# Fitting a nanobody to a Streptomyces carrier domain

The surface this nanobody covered was a patch of helices and loops, rich in alanine and dotted with leucine and acidic residues. It belonged to a carrier domain-containing protein from Streptomyces. All structures and binding changes described here were computed by a model, and none was measured.

Target sequence: MPQPADLASVRAFVERELVDFGAEPDAITDQARLDELEIDSLGVVELTASVKREFGADVPLEALTKDLTVAAVVALIQDAAAA

Starting nanobody: QWQLVESGGGLVQAGGSLRLSCTASGFPVSSALMGWYRQTAGNEREWVALIARSGSLFYADSVKGRFTISRDNAKNTVYLQMNSLKPEDTAVYYCTAYRFSRTRPSAAYWGQGTPVTVSS

Co-folded model of the target and the binder:
């Protein structure tokens, strides 16, 4: 069975979701903020739903502020999934 | 009960330093994802820093190189060391902790905030 919460898997998942929400693939770096990737509040809501589907992780919406970097989002999801 | 109490805020001149403390009760700080946010009047809260359960550290670009988040497990306290302070850093600073659970809804916990004023 794959390790659903390992860093590489979570990072790849987040990147795919951001592309699906309209982010430019080349702009998705660990240092990029969600708002710099033009992810709006609807995109953040969709991301929490996707995380719950993929990892069974319940990330409260208030934890995913648009000024988080991709690296911080990945760390937050990884911690939620490891619970 | 998970509770967080911030302290260490105050008035400081630009270029100065402050260390904020966030003392937790009801859980070990090492078992939670912990962070700092700040808020100015009329604006949404702004993320500042995050420390993962693993100990990995993350910072907003606006504070990177100037602020350091750390954790002292023996004192059950998370710190925010703020150096090279600017007037733009003026805000109420909030400590946060995130409880994640497979069997219960996850929750965010916040302290009451500690105000920081940086004068020019």
């Amino acid at each position: 069975m794959p390790q659903p919460a390992d860093l590489a898997s979570v990072r790849a998942f987040v990147e795919r979701e951001l592309v699906d929400f309209g982010a430019e693939p080349d702009a998705i770096t660990d240092q990029a903020r969600l708002d710099e990737l033009e992810i709006d509040s609807l995109g953040v809501v969709e991301l929490t739903a996707s995380v719950k589907r993929e990892f069974g992780a319940d990330v409260p919406l208030e934890a995913l502020t648009k000024d988080l970097t991709v690296a911080a989002v990945v760390a937050l999801i990884q911690d939620a999934a490891a619970a | 009960q998970w509770q967080l109490v911030e302290s260490g805020g105050g008035l400081v001149q630009a270029g100065g330093s402050l260390r904020l403390s966030c003392t937790a009760s009801g859980f070990p700080v090492s078992s939670a994802l912990m962070g700092w946010y700040r808020q100015t009047a009329g604006n949404e809260r702004e993320w500042v820093a995050l420390i993962a359960r693993s100990g990995s550290l993350f910072y907003a670009d606006s504070v990177k190189g100037r602020f350091t988040i750390s954790r002292d497990n023996a004192k059950n306290t998370v710190y925010l060391q703020m150096n090279s302070l600017k007037p733009e850093d003026t805000a109420v600073y909030y400590c946060t902790a995130y409880r994640f659970s497979r069997t219960r809804p996850s929750a965010a916990y916040w302290g009451q905030g500690t105000p920081v004023t940086v004068s020019s």

Numbering runs sequentially along each chain, without an antibody numbering scheme. Each mutation was made in the working design, the best variant up to that point, and compared with it.

## CDR3 beside the target's D58 loop

The first design introduced P105N in CDR3, the nanobody's third binding loop, where the proline only grazed target D58. The mutation was predicted to be beneficial and joined the working design. Asparagine made equally little contact, but binder R102 gained a hydrogen bond to the backbone of target F55. Removing the rigid proline may have let the loop settle more favorably.

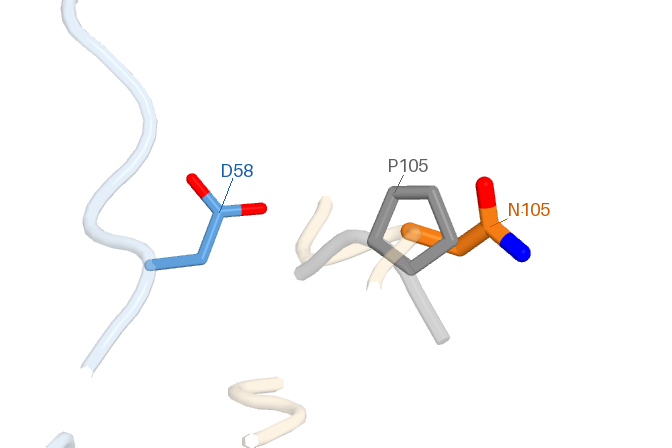
P105N near target D58, with the old side chain in gray, the new one in orange and target residues in blue. The close-ups each come from a single predicted structure, whose polar contacts are dashed; some don't hold up in repeat predictions, and the text doesn't count them.

## CDR2 on the alanine patch

F58M replaced a CDR2 phenylalanine that lay across A71, A72 and A75 on a target helix. Computed binding went down sharply. Methionine reached A72 and A75 but missed A71, while binder L33 and S106 lost their packing against target D79 and D58, respectively. Alanines leave a shallow nonpolar surface, which a flat ring probably covered better than a flexible chain.

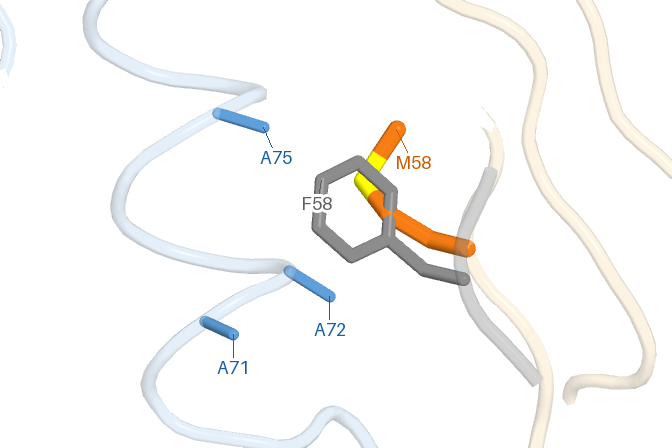
F58M against target A71, A72 and A75.

F58I put a branched side chain in place of the same ring on the alanine patch. This design came out far behind in the prediction. Isoleucine still touched target A71, A72 and A75, so the contacts alone did not explain the drop, though shape may have mattered. F58 stayed.

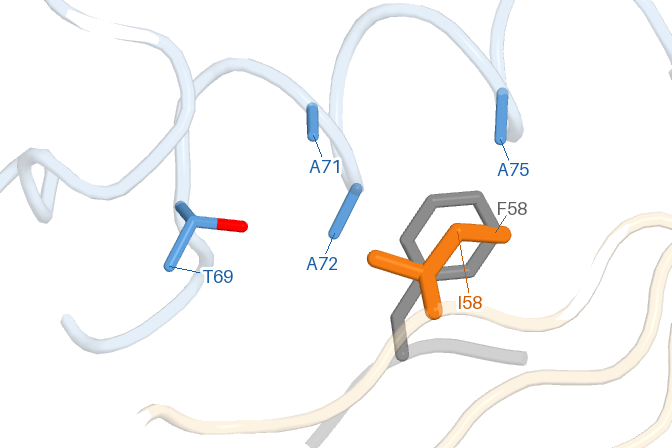
F58I with target T69, A71, A72 and A75.

## CDR3 against target D58 and P60

S106H changed a CDR3 serine that rested against target D58 and P60 and formed backbone-mediated hydrogen bonds with D58. It was predicted to be strongly deleterious. The model could not place this nanobody reliably, leaving no trustworthy new contacts. Histidine may have been too large for such a close approach.

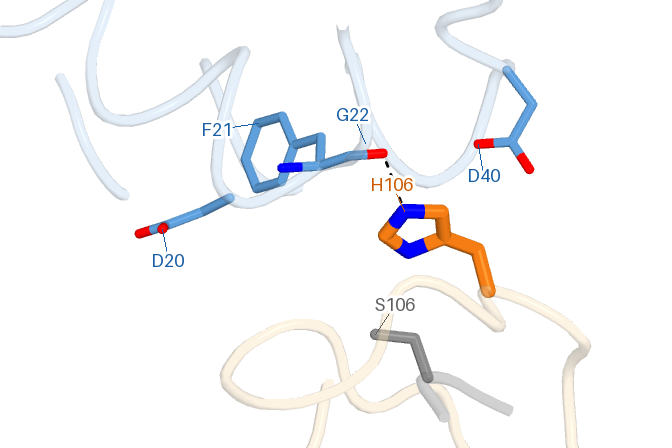
S106H, with the old binder overlaid on the new pose and target D20, F21, G22 and D40 drawn.

S106I swapped that hydrogen-bonding serine for a nonpolar residue. Computed binding fell steeply, and serine was retained. The binding geometry was again uncertain, but two chemically different replacements faring so poorly suggested a problem with bulk.

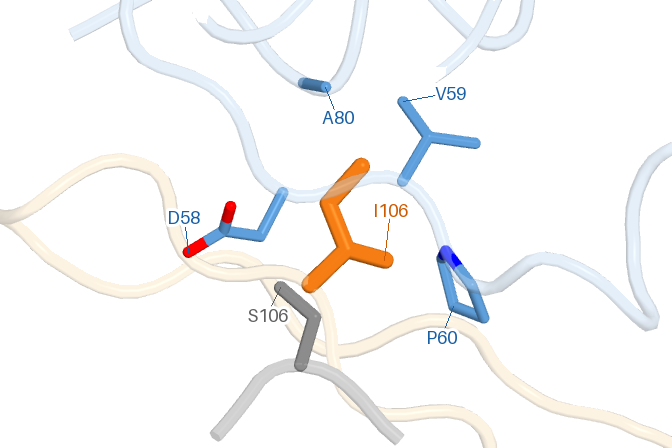
S106I beside target D58, V59, P60 and A80.

## In and around the CDR2 contact surface

L57T altered a CDR2 leucine that had no consistent contact with the target. It came out ahead in the prediction and was carried forward with P105N. Threonine made no lasting contact either, so the interface offered no direct explanation. A smaller, more polar residue might have suited the nanobody's own surface.

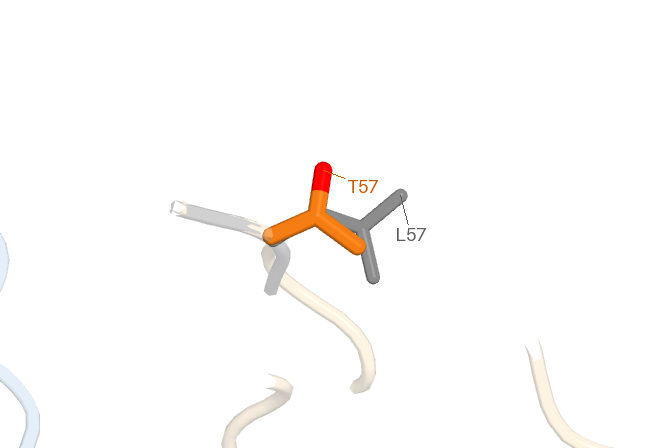
L57T, with no target residue near enough to draw.

F58D brought a negative charge to where the binder's ring covered target A71, A72 and A75. The design landed far behind the working design in the prediction. Aspartate hydrogen-bonded to target T69 and the A72 backbone, and binder L50 gained packing on A72, but the ring's contacts were gone. Binder F100 also lost target L76, and R102 lost its bond to target F55. Polar contacts apparently could not replace the nonpolar cover.

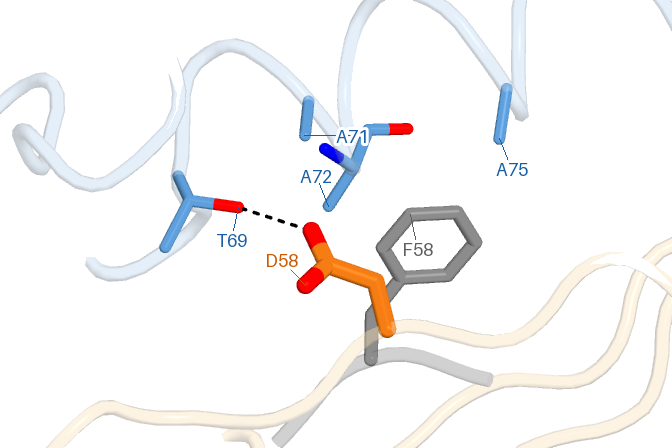
F58D among target T69, A71, A72 and A75.

F58I was then tried with T57 present, again replacing the ring over the alanines. It was predicted to be strongly deleterious. Here isoleucine met only target A72, and although binder R53 picked up target A83, framework Y37 lost its hydrogen bond to target T65. Together, the substitutions at this position pointed to a need for a broad, flat side chain.

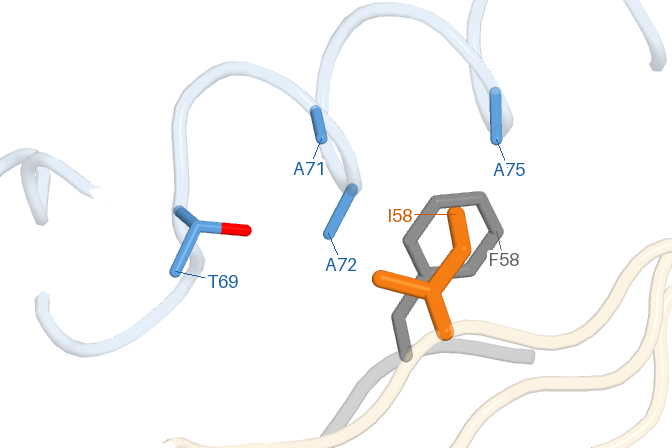
F58I in the T57 background, with target T69, A71, A72 and A75.

L50Y enlarged a CDR2 leucine that lightly brushed target L68 and A72. Computed binding went down by a wide margin, so leucine remained. No dependable arrangement of the complex emerged, perhaps because tyrosine needed more room than the interface allowed.

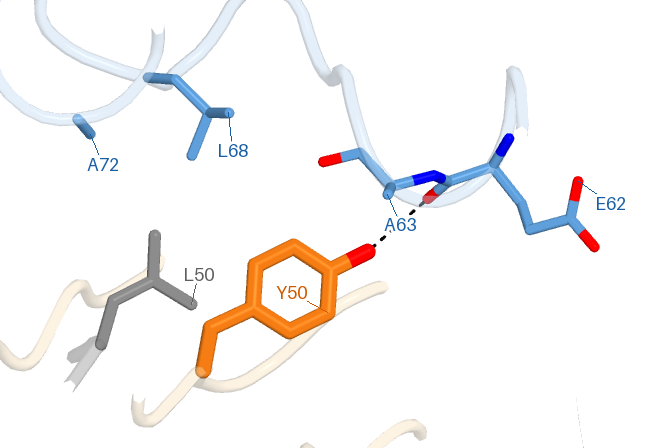
L50Y near target E62, A63, L68 and A72.

A52G removed a CDR2 methyl group that sat just within reach of target A75 and D79. The prediction put this design far behind, and it was set aside. Glycine kept only a faint contact with D79. So small a contact change hardly accounted for the loss, but glycine's flexibility may have loosened the loop.

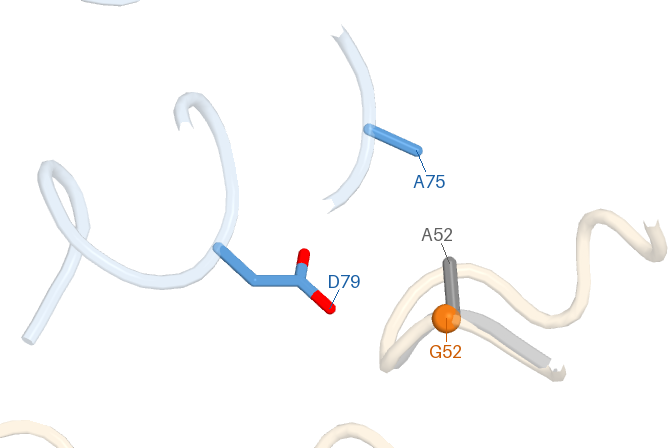
A52G beside target A75 and D79.

## Around target L76 and D79

L33A shortened a CDR1 leucine that pressed against target L76. Computed binding went up, and the mutation joined P105N/L57T in the working design. Alanine only skimmed target L76 and D79, but its neighbors rearranged. Binder L50 now packed against target A72 and L76, and binder Y98 reached L76 as F100 let go of it. The smaller residue probably made room for other nonpolar groups to settle onto the helix.

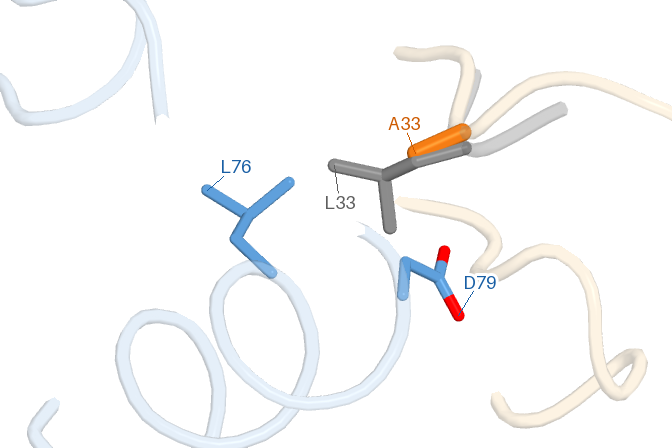
L33A facing target L76 and D79.

R53K exchanged one positive CDR2 residue for another. The arginine lay against target D79, hydrogen-bonding to it through its own backbone and also bonding to the D79 backbone. The change was predicted to be neutral and was not adopted. Lysine lost the bond to the target backbone but preserved the other contacts, suggesting that this bond contributed little.

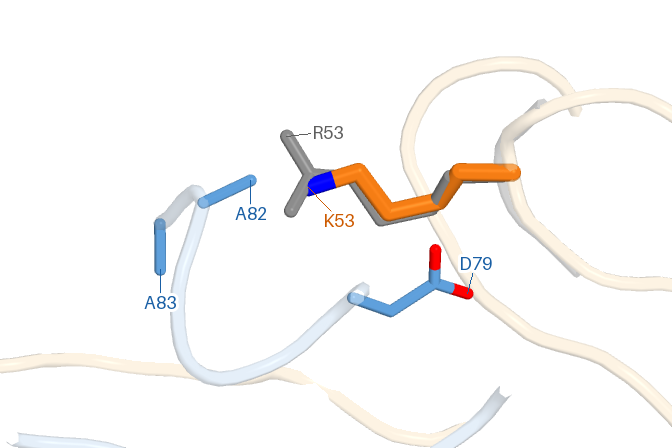
R53K with target D79, A82 and A83.

## Where CDR3 and CDR2 meet loop and helix

S106G removed the serine side chain, which now added its own hydrogen bond to target D58 while still lying against D58 and P60. Computed binding was essentially unchanged, and the working design kept serine. Glycine made only glancing contact, but binder S101 formed a backbone-to-backbone hydrogen bond with target D58, and F100 regained target L76. These contacts may have made up for those lost.

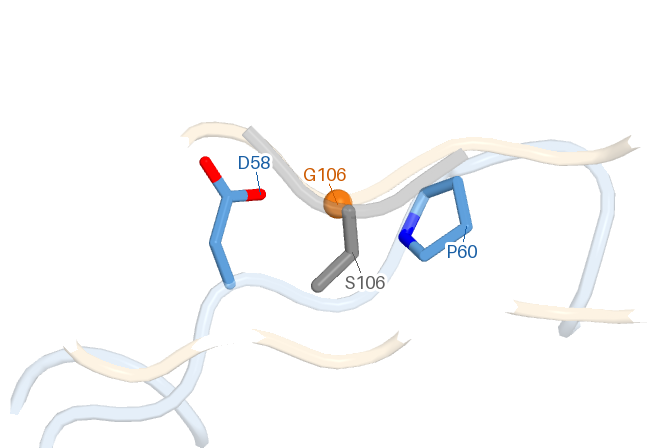
S106G next to target D58 and P60.

A52Y placed a large aromatic residue where the CDR2 alanine grazed target A75 and D79. It was predicted to be strongly deleterious. Tyrosine contacted target A75, L76 and D79 and hydrogen-bonded to the A72 backbone. Binder R53 gained a salt bridge to D79, while W47 and L50 picked up target T69 and L68, respectively. However, the L50 and Y98 packing that had arrived with L33A disappeared. The ring may have wedged apart a better fit, leaving alanine preferable to both a larger and a smaller residue.

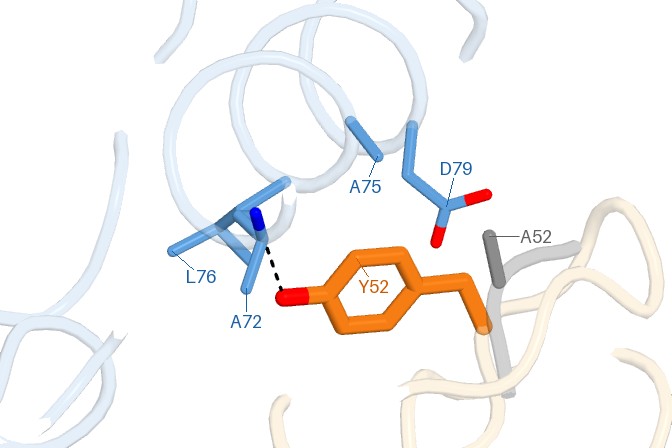
A52Y against target A72, A75, L76 and D79.

S106Y substituted an aromatic ring for the serine beside target D58 and P60. This design came out far behind in the prediction. Tyrosine touched target D58, V59 and P60 but lacked serine's hydrogen bonds. Binder S101 bonded to the D58 backbone, and R102 lost its packing on target A83. Since glycine had shed the same hydrogen bonds without a predicted penalty, bulk was the likelier cause.

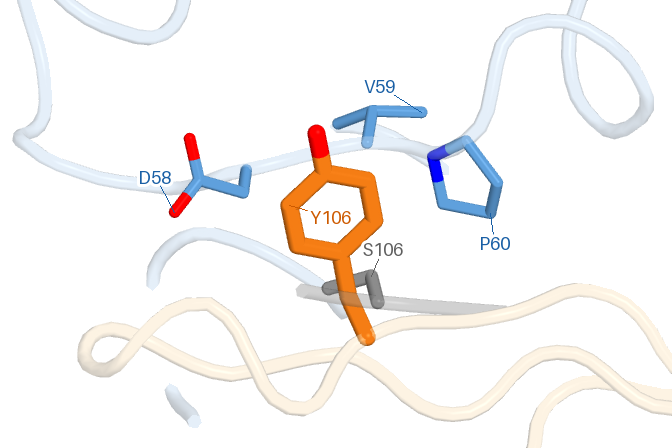
S106Y alongside target D58, V59 and P60.

N105H revisited the CDR3 position where asparagine lightly touched target D58. The mutation was predicted to be neutral, so asparagine stayed. Histidine made the same marginal contact, consistent with the earlier gain having come from removing proline.

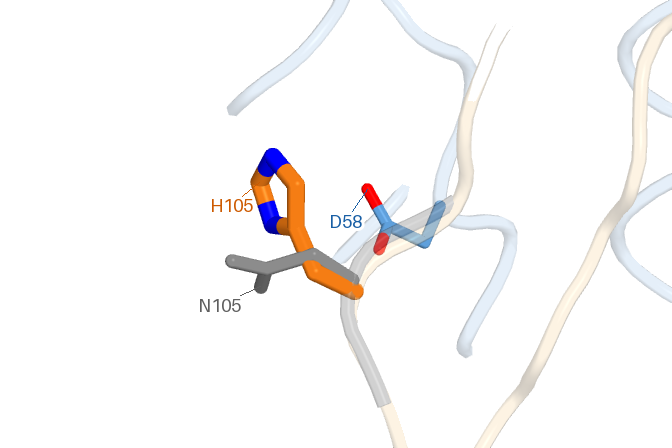
N105H near target D58.

## The interface as a whole

The best design was L33A/L57T/P105N, which came out far ahead of the starting nanobody in the prediction and had a confidently modelled interface.

Final sequence: QWQLVESGGGLVQAGGSLRLSCTASGFPVSSAAMGWYRQTAGNEREWVALIARSGSTFYADSVKGRFTISRDNAKNTVYLQMNSLKPEDTAVYYCTAYRFSRTRNSAAYWGQGTPVTVSS

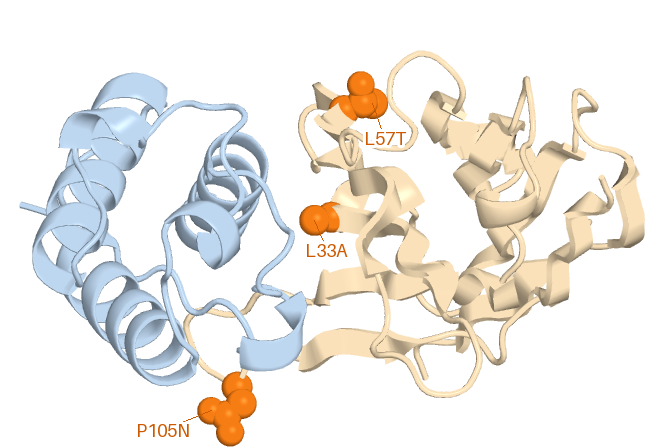
The final complex, with the target in pale blue, the binder in pale orange and the L33A/L57T/P105N side chains as orange spheres.

The predictions favored a binder that laid nonpolar side chains across this target: a flat aromatic F58 on the alanine patch, L50 on target A72 and L76, Y98 on target A63 and L76, and F100 spanning target P60 and A80. Polar contacts surrounded that core, with binder R53 bonding to target D79, S106 to target D58, and R102 to the target backbone. Framework Y37, E44 and W47 engaged target T65, K66 and D67, respectively, although these binder positions, like 98, 100 and 102, were never varied.

On the binder, the model preferred alanine at 33 and 52, threonine over leucine at 57, and asparagine or histidine over proline at 105. It accepted arginine or lysine at 53 and serine or glycine at 106. The changes to avoid, by these predictions, were losing the ring at 58, putting glycine at 52, and adding bulk at 50, 52 or 106, even when that bulk brought new contacts.